# A nanobody against Archaeoglobus fulgidus AF_0307

The target was the uncharacterized protein AF_0307 from Archaeoglobus fulgidus.

Target sequence: GSAVDYILEKNFGDRFVKKEFKLWPYYENIKEVIKWIENESDAVAFSSHTARLFDSTLLERRGIKIIPIIFVRHPIIRIHSAYHYERKQVDIFRPGPVIARNTDFKGYVEIRLAIPRQEFNVSNFHVFRLADMLHGEKNMKPLEKALIALKRLPFIGLVEEFEKSMTKLEETVREYFPEFKASVIRTNVQFSPDMPLEERLKIIKNEVGKDFYKKLMEINEEDMVLWEKVVDMYKEGF

Starting nanobody, numbered sequentially along the chain: QWQLVESGGGLVQAGGSLRLSCTASGFTFSSYAMGWYRQTAGNEREWVAFITSGGSTTYADSVKGRFTISRDNAKNTVYLQMNSLKPEDTAVYYCAALTYVSYGKSWYDYWGQGTPVTVSS

Folding the sequences together gives this model.
């Protein structure tokens, strides 16, 4: 997110680059992402909302070590936050902002579910993204792929435990960049005035109604499993 | 027993207009978002336009400014007004009720049979 982008920019300056890609098809996406990484020979930090995850051995065989920086968040809170973020964008071409500006939250979810290749934006988003690491494993269910990916990742952040996540990020990155500081941004990124998680969920449930909220939870049940796993990891002090 | 019936397709010259209708039965029409899709031979169906249960509309870039989706909840009908038609708009047009879908599952369960539109040059 934007906080991570700020940290990367502060640590790496001109060696931090951003780019966006077409999400589909998968293999064209990762081809372009790999090309970007190789062509930006002076860069060491890369940020993209649309770069898809791939098996890091594709680049390690070429002498490039990849440390993916991926965060998970409670899936309902993520979707609701994405809706409000997108409705503030002035973009007239991308479907997300256009849909968000022209609907309430329930309508946003309904339309994103109905557009092919856009349902992941409101259904099992984190599982979808992590499962890409094992994209070629056709006989494996997406949640299974995501849980294996979770075990293989050198870092996974939890938005609800942002400070602990920053400490873990520092530990991970300092193996390669000893001067890396995630804590330098803390005073500039004050804690959101966000209310407790349970209160936020109650507000959303009241906003969309009980029946729709149940459906929203059902289409995100795999993300709930993934999220709870990461929550447990952070409780255990990994 | 959900039923969606499209009508209004036909042959039209480039630059012309058509109005498609889709009449729904077997469900509470006013509670559902409705959409129009189209399909050309050998391709997947592509979305064209959506209208929410509350009346808000969105359009694919290829049809913005030329097509208008609307609904009449009293008649259980969704419309697609197609103006300034191009040969590239030639397709079979389908309406759909936008229902709850699970991750990885298709929303195709509630489609009409389609109405063909041919735009000649």
């Amino acid at each position: 997110g934007s906080a991570v982008d700020y940290i990367l920019e502060k640590n790496f300056g001109d060696r931090f680059v951003k780019k966006e890609f077409k999400l589909w098809p998968y293999y064209e996406n990762i081809k372009e992402v790999i090309k970007w990484i190789e062509n930006e020979s002076d860069a060491v930090a890369f940020s993209s909302h649309t770069a898809r995850l791939f098996d890091s051995t594709l680049l390690e065989r070429r002498g490039i070590k990849i440390i993916p920086i991926i965060f998970v968040r409670h899936p309902i809170i993520r979707i609701h936050s994405a809706y409000h973020y997108e409705r503030k964008q002035v973009d007239i071409f991308r479907p997300g902002p256009v849909i968000a500006r022209n609907t309430d939250f329930k309508g946003y979810v309904e339309i994103r579910l109905a557009i092919p290749r856009q349902e992941f934006n409101v259904s099992n988003f984190h599982v979808f993204r992590l499962a890409d690491m094992l994209h070629g494993e056709k006989n494996m269910k997406p949640l299974e792929k995501a849980l294996i990916a979770l075990k293989r990742l050198p870092f996974i952040g939890l938005v609800e435990e942002f400070e602990k996540s920053m400490t873990k990020l520092e530990e991970t990155v300092r193996e390669y960049f000893p001067e890396f500081k995630a804590s330098v941004i803390r005073t500039n990124v004050q804690f959101s005035p966000d209310m407790p998680l349970e209160e936020r969920l109650k507000i959303i449930k009241n906003e969309v109604g009980k029946d729709f909220y149940k459906k929203l939870m059902e289409i995100n049940e795999e993300d709930m499993v993934l999220w709870e796993k990461v929550v447990d990891m952070y409780k255990e002090g990994f | 027993q959900w039923q969606l019936v499209e009508s209004g397709g036909g042959l039209v010259q480039a630059g012309g207009s058509l109005r498609l209708s889709c009449t729904a039965s077997g469900f509470t029409f006013s509670s559902y978002a409705m959409g129009w899709y189209r399909q050309t031979a050998g391709n997947e169906r592509e979305w064209v336009a959506f209208i929410t249960s509350g009346g808000s509309t969105t359009y694919a870039d290829s049809v913005k400014g030329r097509f208008t989706i609307s609904r009449d909840n009293a008649k259980n009908t969704v419309y697609l007004q197609m103006n300034s038609l191009k040969p590239e708009d030639t397709a079979v047009y389908y309406c759909a009720a936008l229902t709850y879908v699970s991750y990885g599952k298709s929303w195709y369960d509630y489609w009409g049979q389609g109405t063909p539109v041919t735009v000649s040059s």

All structures and binding effects described here were computed, and none was measured.

## CDR3 and CDR2

The first variant, S102R in the binder's CDR3, scored as poorly as the starting design. Neither had a reliably modelled position on the target, so no contacts could be assigned to the serine or the longer, positively charged arginine.

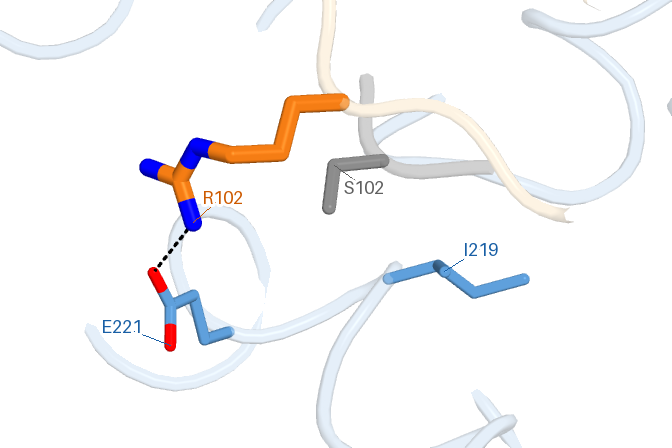
S102R, with the old side chain in gray, the new one in orange, and target residues Ile219 and Glu221 in blue. In every panel, a dashed line is a polar contact in that particular model; the text follows the consensus of the predictions, so the two can differ.

Y100D, also in CDR3, brought no predicted gain. Exchanging an aromatic ring for a short acidic side chain left the binding mode unresolved, and the starting design remained the parent.

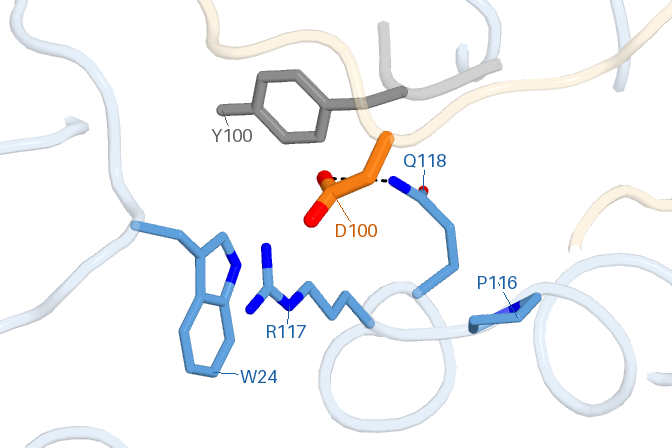
Y100D, with the old binder overlaid on the new pose and target Trp24, Pro116, Arg117 and Gln118 drawn.

Pairing T58Y in CDR2 with L98R in CDR3 gave an equally poor predicted binder. One loop acquired a ring and the other a charge, but there was still no dependable interface to interpret.

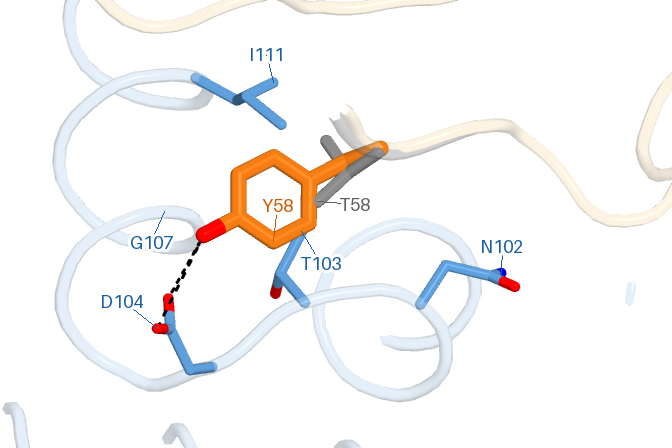
T58Y, with the old binder overlaid on the new pose and target Asn102, Thr103, Asp104, Gly107 and Ile111 drawn.

T52S in CDR2, together with S102R, was no better by the score. Removing the threonine's methyl group alongside the arginine substitution left the docking just as uncertain.

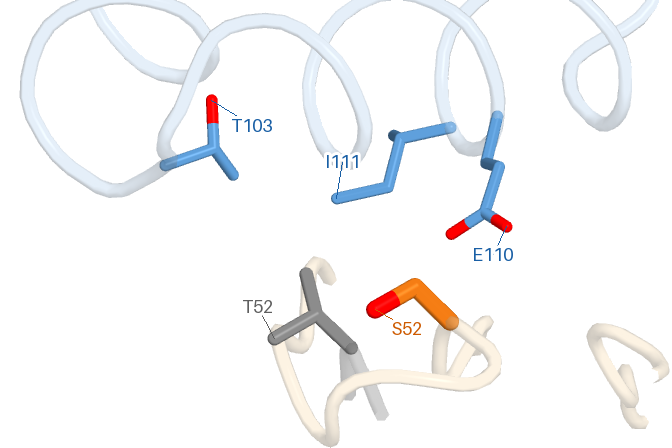
T52S, shown with target Thr103, Glu110 and Ile111.

With T58Y and L98M, the prediction stayed as poor as the parent's. Methionine kept binder position 98 hydrophobic, unlike the earlier arginine, yet this pair also yielded no trustworthy pose and was dropped.

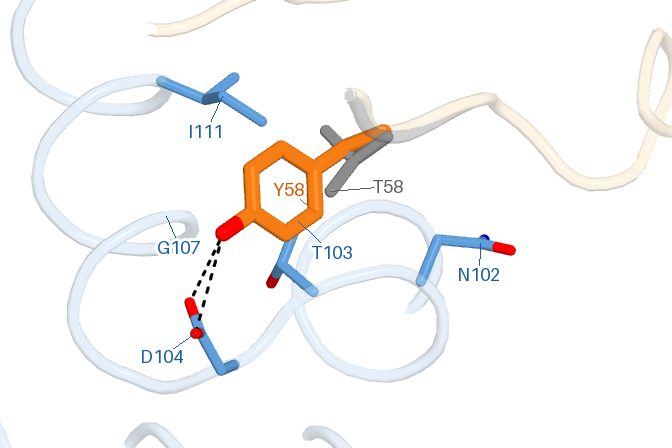
T58Y, with the old binder superposed on the new pose beside target Asn102, Thr103, Asp104, Gly107 and Ile111.

Combining F50V in CDR2 with S102R and S106P in CDR3 produced a large predicted gain. The nanobody now took up a defined position, with its Val50 against target Ile111 and Ala114 and its Arg102 in a salt bridge with target Glu221. Binder Pro106 had no persistent partner on the target.

Valine may have fitted this hydrophobic helical surface where phenylalanine was too bulky, and proline may have restrained CDR3. S102R had not been enough alone, but the shares of the three substitutions could not be separated. All three passed into the new parent.

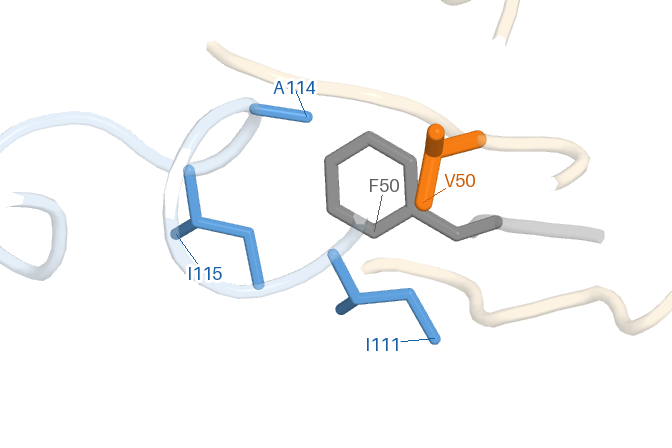
F50V, shown with target Ile111, Ala114 and Ile115.

T99S in CDR3 left predicted binding about the same and was not kept. The threonine had made no lasting contact, and the serine only grazed target Lys215. The pose shifted: binder Trp47 met target Ala114 and binder Val101 met target Leu113 and Glu119, while binder Trp107 lost its packing and backbone hydrogen bond with target Leu113. These changes may have cancelled out.

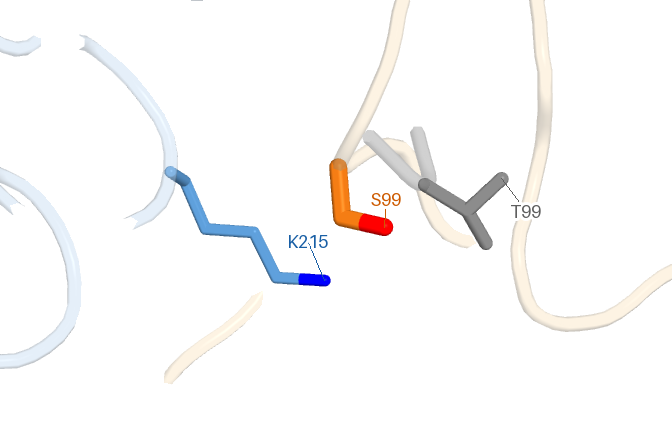
T99S, shown with target Lys215.

## CDR2 and the surface around target Ile111

T52N made the nanobody a far poorer predicted binder. In the parent, Thr52 lay against target Gly107, Glu110 and Ile111, whereas with asparagine the complex could no longer be modelled with confidence. A helical glycine lets a partner approach closely, and the longer, more polar amide probably fitted that snug spot badly. Threonine stayed.

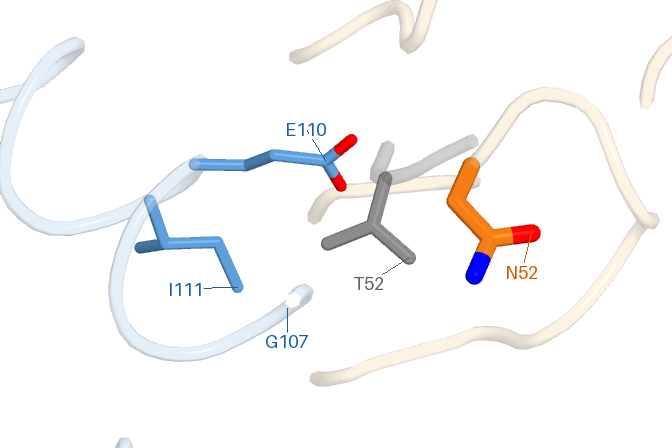
T52N, shown with target Gly107, Glu110 and Ile111.

With T58Y on its own, the modelled interface improved, and this variant became the parent. Threonine had reached only target Ile111, but tyrosine spanned Ile99, Ile111 and Ile115, plausibly burying more of that hydrophobic patch under its ring. The substitution had not helped the starting design when paired with L98R or L98M, which suggested that it needed an established pose to be useful.

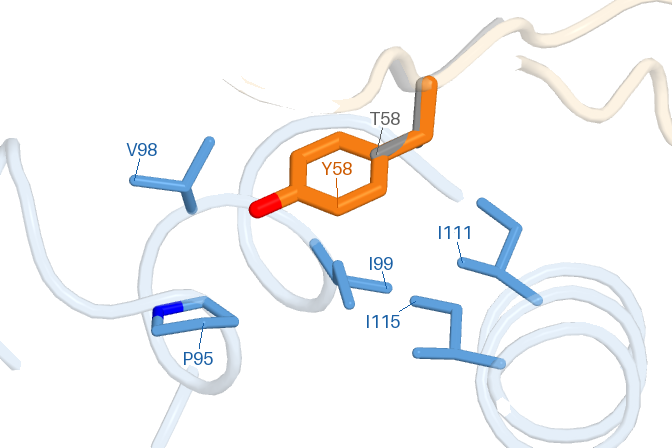
T58Y, shown with target Pro95, Val98, Ile99, Ile111 and Ile115.

## CDR3 and its neighbouring loops

Y103G in CDR3 was level with the parent by the score and was not retained. Removing the ring gave up packing against target Glu222, and glycine made no stable contact in its place. Elsewhere, binder Ser56 gained hydrogen bonds to target Thr103 and the Asn102 backbone, while binder Trp47, Leu98 and Trp107 lost contact with target Pro116, Ala114 and Glu119, respectively. The tyrosine appeared dispensable, although the new bonds may have masked a cost.

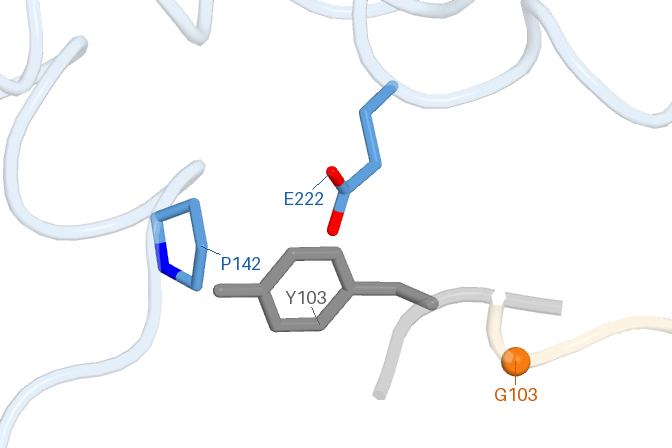
Y103G, shown with target Pro142 and Glu222.

T52S in CDR2 with V101T in CDR3 was predicted to bind about as well as the parent, which stayed in place. Binder Ser52 still lay against target Ile111 but no longer against Gly107 or Glu110. Binder position 101 remained peripheral, with valine brushing target Ile219 and threonine brushing Glu218 as well. The binder's Ser56 hydrogen bonds appeared again, and its Trp107 came away from target Leu113 and Glu119. Set beside T52N, this suggested that small size mattered more at position 52 than the methyl group did.

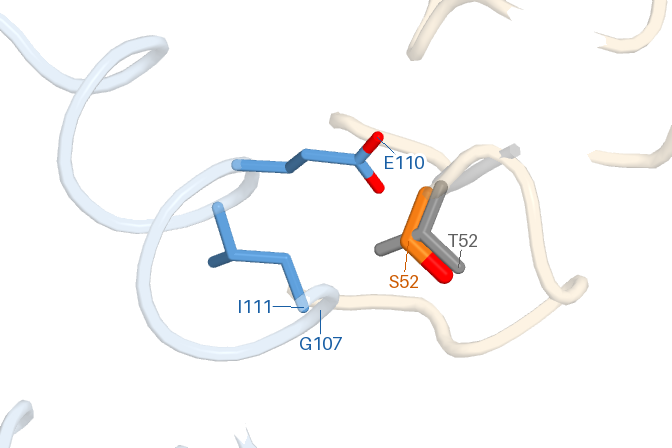
T52S, shown with target Gly107, Glu110 and Ile111.

Y100R made little difference to predicted binding and was set aside. The tyrosine had rested against target Lys215, whereas arginine only skimmed Lys215 and Ile219, perhaps because like charges make poor neighbours. In possible compensation, binder Tyr103 formed a hydrogen bond to target Glu222 and binder Val101 reached target Leu113. Binder Leu98 traded target Ala114 for Glu110, and binder Trp107 again left target Leu113 and Glu119.

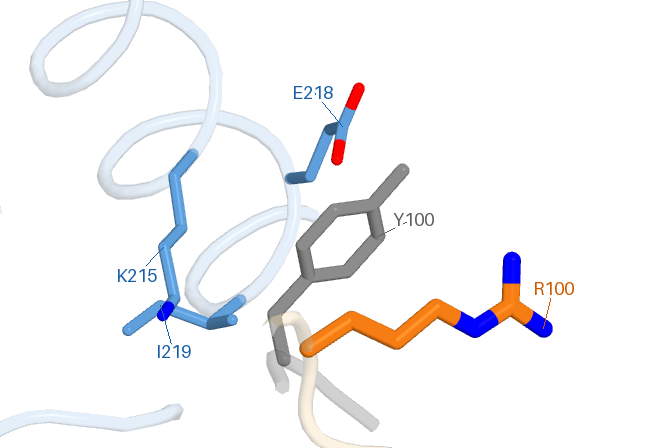
Y100R, shown with target Lys215, Glu218 and Ile219.

## The surface around target Leu113 and Ala114

The CDR3 pair T99S and P106T gave neither a clear predicted gain nor a loss, so the parent was unchanged. Where the old residues had held no stable contacts, binder Ser99 grazed target Lys215, and binder Thr106 packed against target Leu113 and hydrogen-bonded to its backbone. Binder Ser56 also engaged target Asn102 and Thr103, and binder Leu98 moved from target Ala114 to Glu110. Since binder Trp107 lost target Leu113 and Glu119, the loop may simply have exchanged one hold for another.

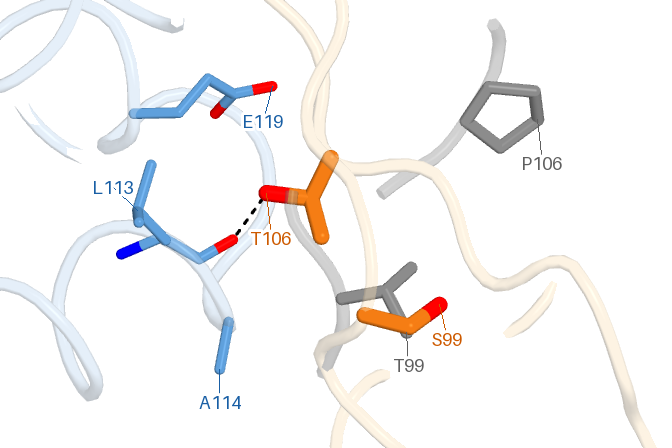
P106T and T99S, with the old binder overlaid on the new pose and target Leu113, Ala114 and Glu119 drawn.

S31D in CDR1 with L98V in CDR3 was slightly superior by the score, and both were kept. Binder position 31 made only glancing contact with target Glu110, as either serine or aspartate. Leucine at binder position 98 had touched target Ala114, while valine covered both Leu113 and Ala114, and binder Trp107 lost its contact with target Glu119. A neater hydrophobic fit for the compact valine was a plausible explanation, but neither substitution was tested alone.

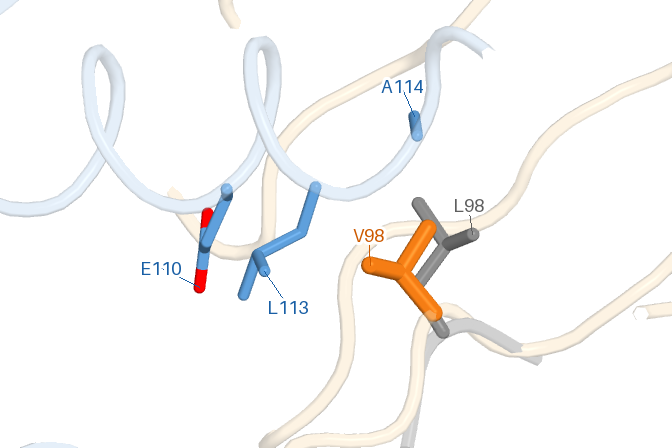
L98V, shown with target Glu110, Leu113 and Ala114.

## The interface as a whole

That variant was the best overall, carrying S31D, F50V, T58Y, L98V, S102R and S106P. It was predicted to bind far better than the starting design, through a confidently modelled interface.

Final sequence: QWQLVESGGGLVQAGGSLRLSCTASGFTFSDYAMGWYRQTAGNEREWVAVITSGGSTYYADSVKGRFTISRDNAKNTVYLQMNSLKPEDTAVYYCAAVTYVRYGKPWYDYWGQGTPVTVSS

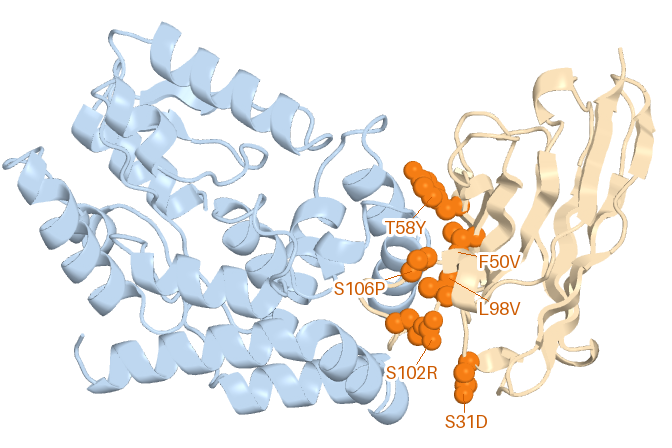
The whole final complex, with the target in pale blue, the binder in pale orange and the side chains that differ from the start as orange spheres.

The predictions favored a binder that covered the target's hydrophobic surface with compact side chains and a well-placed ring. Binder Val50 sat on target Ile111 and Ala114, and binder Val98 on target Leu113 and Ala114, although both arrived with other substitutions. The clearest individual case was for tyrosine at binder position 58, across target Ile99, Ile111 and Ile115. Binder position 52, facing target Gly107, suited a small residue such as threonine or serine.

Unchanged residues completed the modelled site. Target Glu110 received hydrogen bonds from binder Ser53 and Tyr100 and packing from binder Ala33. Tyr100 also lay against target Leu113, Phe212 and Lys215, though an earlier parent had tolerated arginine there. From the binder's framework, Tyr37 hydrogen-bonded to the backbone of target Ala114, and Trp47 covered target Ile115 and Pro116.

The predictions argued against asparagine at binder position 52 and, less certainly, phenylalanine at 50. Once the pose was established, they gave little reward for the substitutions at CDR3 positions 99, 100, 101, 103 and 106, which mostly traded contacts. They favored a close fit to the target helix, hydrogen-bond donors around its Glu110, and aromatic cover for its isoleucine patch.